The target is a response regulator from Alcaligenaceae, possibly a single domain of it.

Target sequence: MYKVLLIEDDSFKALNIREFICKVIETAVFDEVGSLVDAIDRVNSSVYDLIMVDMAIPSHQSLPGGGAPMSLLSGGLEILLELKALGRKDPCVVVTQFHEVEVSGVHYPVRDAAAAISALIDCEVLECIEYSEENEAWKTAIAKIIK

Starting binder: GRREILIRIGEKLIELSLRAIIEKLKAGGLSEEEDRELKRFLRAPHSFYVLLEENPEPDEDDLEEYVQEFIDFLRAMGVSEEEIEEVIEGAAAQ

Predicted starting complex, target first:
């Protein structure tokens, strides 16, 4: 069984990623969360074969009568720091819709970001992937990681 | 109102805290004491977000306690009082 945590608040994007990974790995099982609150809870309760992190996720879910969520462009960073604090080395993939990943005011091209983040935070970021609805490049990138 | 200002301050102090951690990591890493402070600290943003999720009108005293906890962490990470005040003032003015 190949256990995946998918941290993504865009349900269409999440579905696309999940469907693709399930085609490549038939035994893939997903925990899907759309907020930083839920992601931190899952990281603290389970260990994963792969953690997929969208860097731009809301802090919490918006419920009727609840406070308005803030979209945190560095939300994925907090998840990576949580993994560091737990001493975890779960393989991570950062997903972004941009050609760069920003870490504390420094912009890294997507192709350089994984090594930079891994060295900086002492966590295992295998790759940073640019996701686009308009091409299949992200699928090729994911397939190389999980082969 | 004051509640909304306190929420914005809390969010900005969390952002500053994350940047302070990254700056420490760039500078050669966290000391054993700083690492323990990081572990303790990371519970505070999570519970702050839970408070916001569960309460349409969070108690101002609770918000002030979180703001103070974030300030205490920033001090432990060596962030100057001047920089902390600049972030608070900037968040309050939004």
């Amino acid at each position: 069984m190949y256990k995946v945590l998918l941290i993504e608040d865009d349900s269409f994007k999440a579905l696309n990623i999940r469907e693709f990974i399930c085609k490549v790995i038939e035994t893939a099982v997903f925990d899907e969360v759309g907020s930083l609150v839920d992601a931190i809870d899952r990281v603290n309760s389970s260990v994963y074969d792969l953690i997929m992190v969208d860097m731009a996720i809301p802090s919490h879910q918006s419920l009727p009568g609840g406070g308005a969520p803030m979209s945190l462009l560095s939300g994925g960073l907090e998840i990576l720091l949580e993994l560091k604090a737990l001493g975890r080395k779960d393989p991570c993939v950062v997903v972004t819709q941009f050609h760069e990943v920003e870490v504390s005011g420094v912009h890294y091209p997507v192709r350089d970001a994984a090594a930079a983040i891994s060295a900086l935070i002492d966590c295992e970021v295998l790759e940073c992937i640019e996701y686009s609805e308009e091409n299949e490049a992200w699928k090729t990138a994911i397939a190389k990681i999980i082969k | 109102g004051r509640r909304e200002i306190l929420i914005r301050i809390g969010e900005k102090l969390i952002e500053l805290s994350l940047r302070a951690i990254i700056e420490k990591l760039k500078a050669g890493g966290l000391s054993e004491e700083e690492d323990r402070e990081l572990k303790r600290f990371l519970r505070a943003p999570h519970s702050f977000y839970v408070l916001l999720e569960e309460n349409p009108e969070p108690d101002e005293d609770d918000l002030e306690e979180y703001v103070q906890e974030f300030i205490d962490f920033l001090r432990a990470m060596g962030v100057s009082e001047e920089e902390i005040e600049e972030v608070i003032e900037g968040a309050a003015a939004q």

Nothing here is measured in a lab: every structure and every effect comes from computation.

In the L42Q/P56V variant of the binder, the predicted interaction is greatly weakened, and no reliable bound arrangement emerges. Binder L42, in helix 2, only grazes target L81, E82 and A85, while loop residue P56 has no consistent contact. Those sparse contacts don't explain the drop, and the starting binder remains the parent sequence.

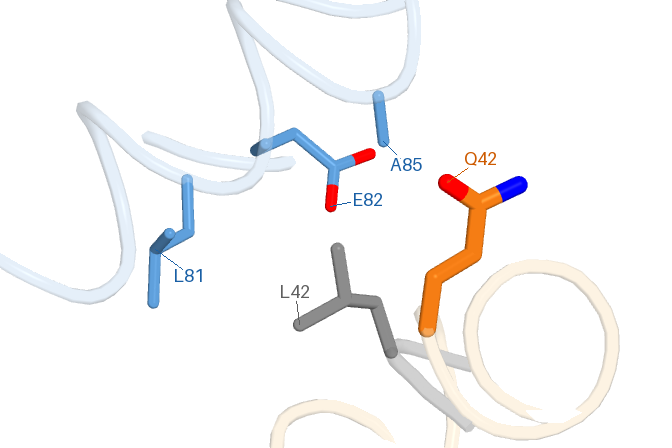
L42Q is overlaid on the earlier pose by target L81, E82 and A85, with the old side chain gray, the new one orange and target residues blue. These views use one predicted model apiece and draw its polar contacts as dashes; the text goes by what most predictions agree on, which may be fewer bonds.

When L30F and R43K are introduced, the modelled complex is much weaker. Binder loop position 30 loses its faint touch on target K84, and binder I22 loses target V103. In helix 2, K43 keeps the arginine's salt bridge to target E82, so preserving that charge pair is not enough here.

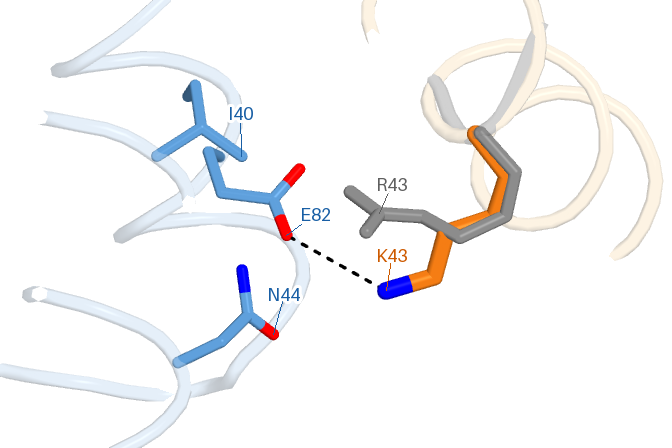
R43K is shown with target I40, N44 and E82.

Should Y49F and E53L be adopted, the target is expected to be held far more weakly, with no dependable placement of the binder. In the parent's helix 2, Y49 lies against target L36, V37 and S59 and hydrogen bonds to E78. Binder E53 rests on target H60 and bonds to the Q61 backbone. Neither new side chain can hydrogen bond, which may matter.

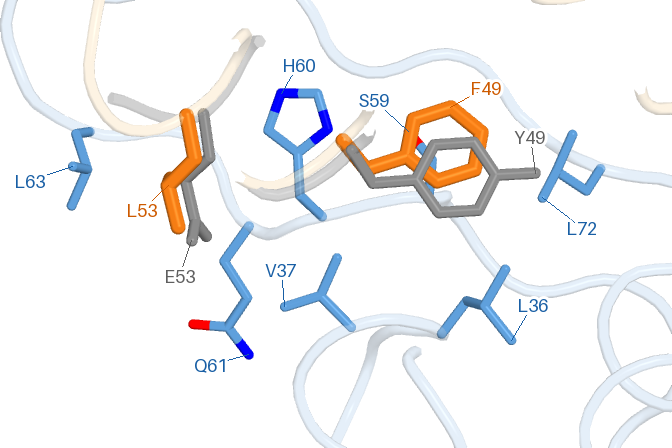
Y49F and E53L are shown with target L36, V37, S59, H60, Q61, L63 and L72.

With I22L and F70L, the predicted interaction is strengthened. Binder position 22, in helix 1, trades target L77, V103 and L120 for L81 while keeping S104 and I121. Binder L18 gains target E78, and binder L38 gains K84. Leucine may settle differently into this largely nonpolar patch, though the helix 3 edit at 70, with no stable target contact, could act through the fold. Both edits enter the parent sequence.

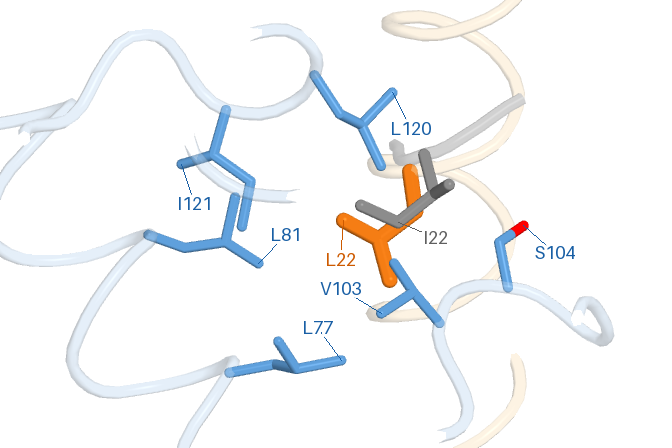
I22L is shown with target L77, L81, V103, S104, L120 and I121.

When R43F and H46I go in, the computed complex is far weaker. Binder position 43 loses its salt bridge to target E82. Nearby in helix 2, I46 still meets target I40 but lacks the histidine's hydrogen bond to D41. Leaving two acidic groups without these partners is a plausible cost.

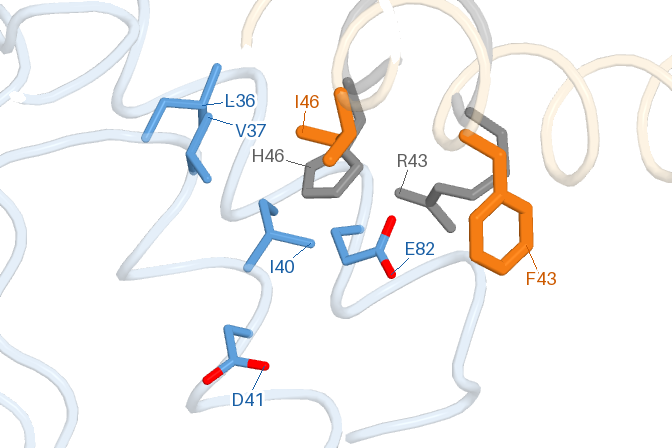
H46I and R43F are shown with target L36, V37, I40, D41 and E82.

Adopting L25W and E53P is predicted to loosen the hold greatly, leaving no trustworthy pose. Binder L25, in helix 1, sits against target L120 and I121, where tryptophan may fit poorly. Proline at 53 removes the side chain that bonds to target Q61 and could also distort helix 2.

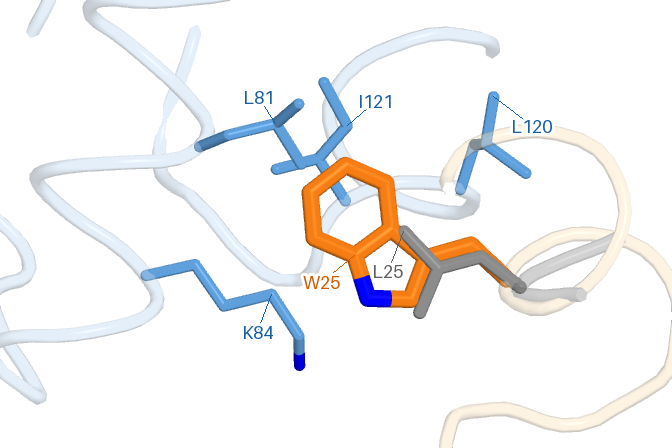
L25W is overlaid on the earlier pose by target L81, K84, L120 and I121.

In the I21Y/L52F variant, predicted binding is sharply weakened, again without a settled complex. The parent's I21, in helix 1, contacts target L81, and its L52, in helix 2, contacts H60. Aromatic rings may suit these sites less well than branched aliphatic chains, but the two effects can't be separated.

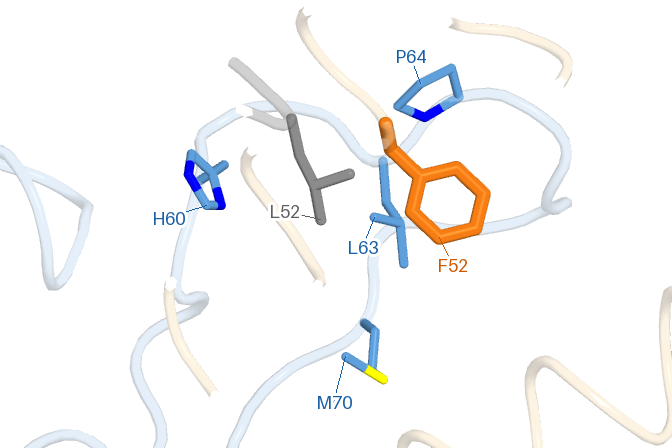
L52F is shown with target H60, L63, P64 and M70.

When L18I and P45A are introduced, the modelled complex is tighter. Binder position 18, in helix 1, still leans on target E78, and position 45 still just brushes it. Elsewhere, binder H46 regains contact with target V37 and P56 reaches L63, while L22 loses L81. Replacing a proline inside helix 2 may steady it, though the isoleucine could contribute too. Both edits are carried forward.

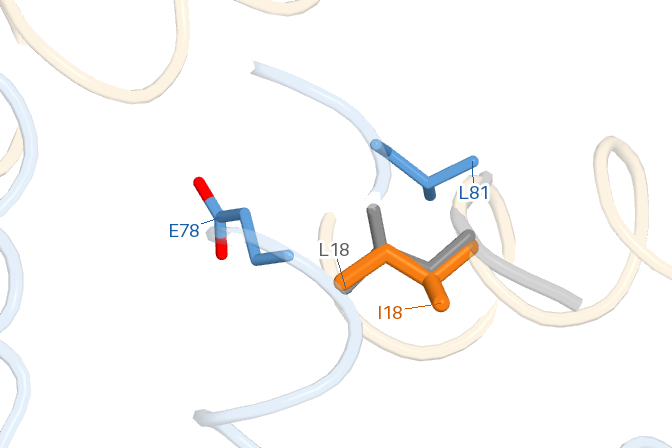
L18I is shown with target E78 and L81.

With R43V and L52S in place, the target is expected to be held much more weakly. Valine at binder 43 cannot pair with target E82, and the small serine at 52 only skims H60 and M70. Losing a salt bridge and nonpolar packing together probably accounts for it.

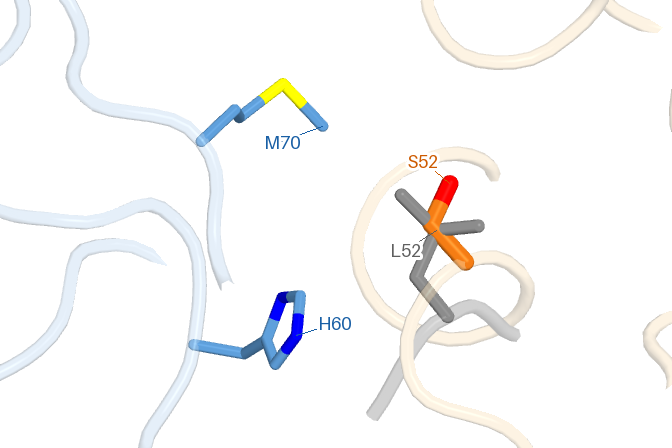
L52S is shown with target H60 and M70.

In the L42Y/L52N variant, the computed interaction is greatly weakened. Binder Y42 extends the leucine's contact with target L81 to E82 and A85 and bonds to the L81 backbone. Binder N52 swaps H60 packing for a main-chain hydrogen bond with target G67. Meanwhile, binder K39 loses target A85 and Y49 stops packing against E78, so the new bonds may come at the expense of the overall fit.

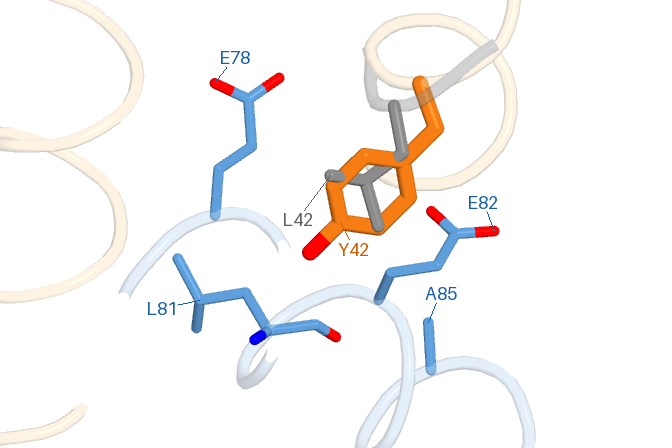
L42Y is shown with target E78, L81, E82 and A85.

When E11Q and E23I are introduced in helix 1, the predicted complex is essentially no different. Binder position 11 lets go of target M70, and position 23 loses its hydrogen bond to S104. Neither contact seems essential in this setting, and the parent sequence stays as it is.

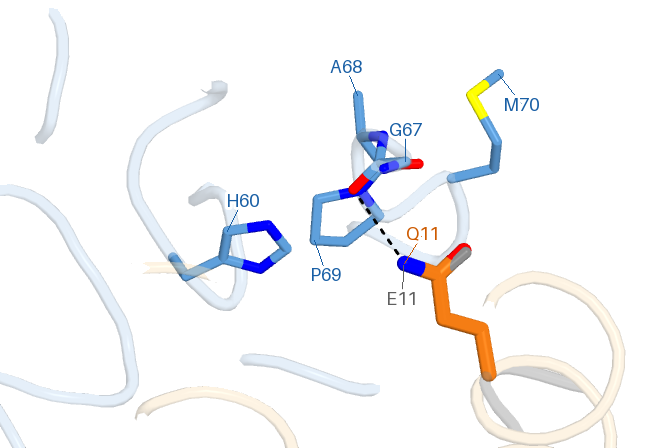
E11Q is shown with target H60, G67, A68, P69 and M70.

Should A45P and E53L be adopted, the modelled hold is far weaker. Binder position 45 still barely reaches target E78. Binder L53 lies against target H60 and L63 and removes a negative charge near D38, but forfeits the bond to the Q61 backbone. That loss or the restored helix proline could be responsible.

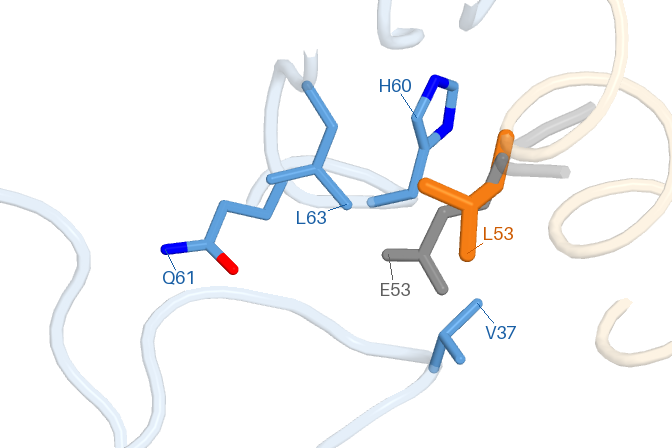
E53L is shown with target V37, H60, Q61 and L63.

In the L42N/E53Q variant, the predicted interaction is weakened. Binder N42 gives up target L81 to hydrogen bond with E82. Binder Q53 keeps the H60 and Q61 contacts without the repulsion from target D38, yet binder Y49 loses packing on L72 and E78. A polar partner at 42 may be a poor exchange for leucine's fit against L81.

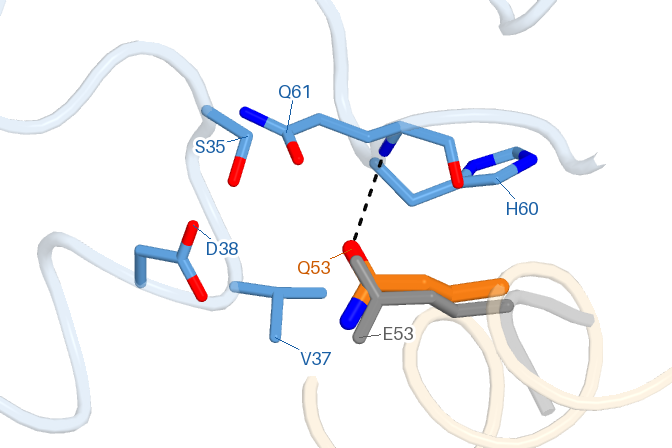
E53Q is shown with target S35, V37, D38, H60 and Q61.

When I14K and Y49K go in, the computed complex is much weaker. In helix 1, binder 14 goes from grazing target E78 to forming a salt bridge with it and bonding to the S59 backbone. Binder K49 keeps target L36 and V37 but loses the tyrosine's contacts with S59, L72 and E78, hydrogen bond included. The new charge pair apparently cannot make up for the tyrosine.

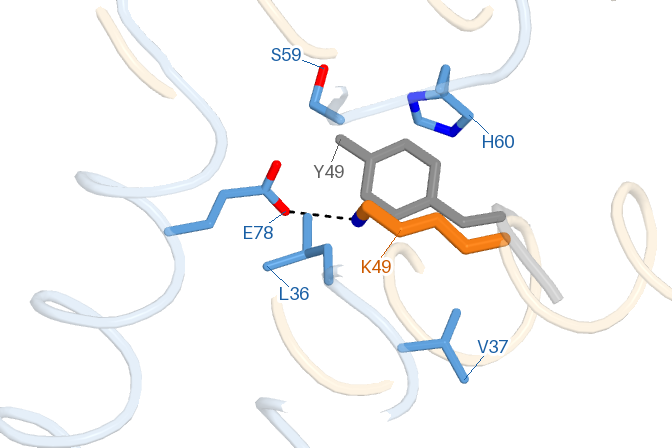
Y49K is shown with target L36, V37, S59, H60 and E78, with the old binder overlaid on the new pose.

With K26A and E65A adopted, the target is expected to be held more tightly. Binder K26, in helix 1, only brushes target S104, V106 and L120, and alanine just grazes L120. Position 65, in helix 3, has no lasting contact either way. Binder I7 and I14 gain target M70 and E11 bonds to the S71 backbone, while E53 loses its Q61 bond. The benefit looks indirect, perhaps from alanine's preference for helices. Both edits join the parent sequence.

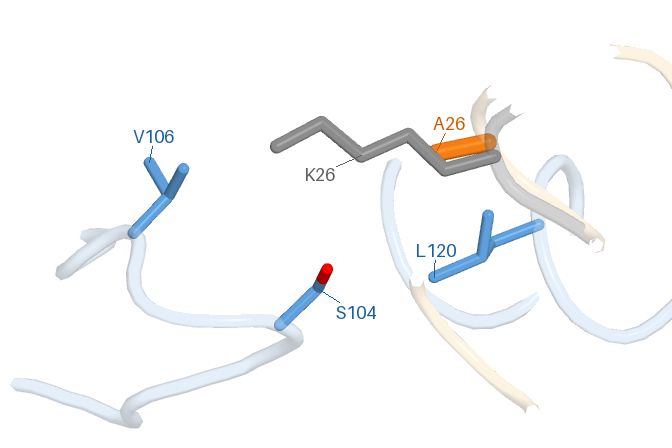
K26A is shown with target S104, V106 and L120.

In the L25I/L52F variant, predicted binding is greatly weakened. Binder I25 keeps target K84 and L120 but loses I121. Binder F52 retains M70 and adds H60 and a main-chain bond with G67, while binder I7 loses M70. Side-chain shape seems to matter even when hydrophobicity is preserved, though neither edit can be blamed alone.

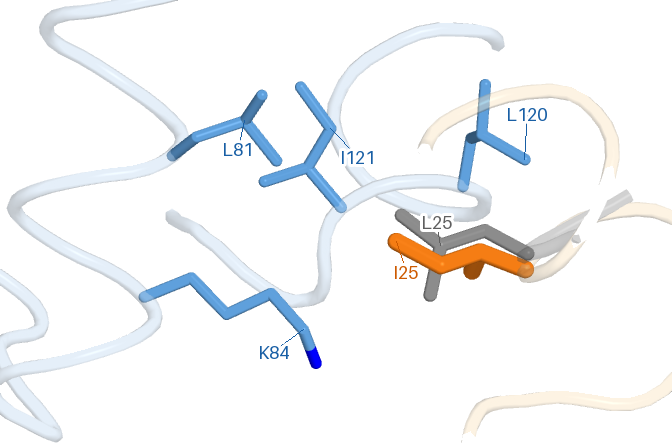
L25I is shown with target L81, K84, L120 and I121.

The best design overall carries L18I, I22L, K26A, P45A, E65A and F70L. It is predicted to bind far better than the start, with a confidently modelled interface.

Final binder: GRREILIRIGEKLIELSIRAILEKLAAGGLSEEEDRELKRFLRAAHSFYVLLEENPEPDEDDLEAYVQELIDFLRAMGVSEEEIEEVIEGAAAQ

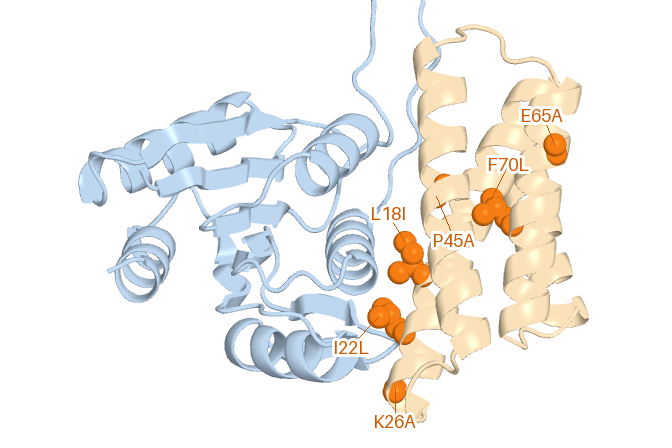
The whole final complex shows the target in pale blue, the binder in pale orange and the side chains that differ from the start as orange spheres.

Since edits always come in pairs, the preferences at single positions are inferences. The predictions favor aliphatic binder side chains at I21, L22, L25 and L42, covering target L81, L120 and I121, with I18 against E78. Target M70 is surrounded by binder I7, E11, I14, F48, Y49 and L52, and binder E15 hydrogen bonds to the loop at target L73 and S74. In helix 2, they favor Y49, whose ring spans target L36, V37, I40 and L72 while its hydroxyl can bond to E78, and H46, which pairs with target D41.

They also favor keeping binder R43 and E53, since every variant replacing either fares worse, even though the E82 salt bridge and Q61 bond are not among the final model's main contacts. They disfavor aromatic rings at binder 21, 25, 42 and 52, polar replacements at 42 and 52, and added prolines in helix 2. The predicted gains come with modest aliphatic swaps and alanines at the margins, leaving Y49 and H46 in place.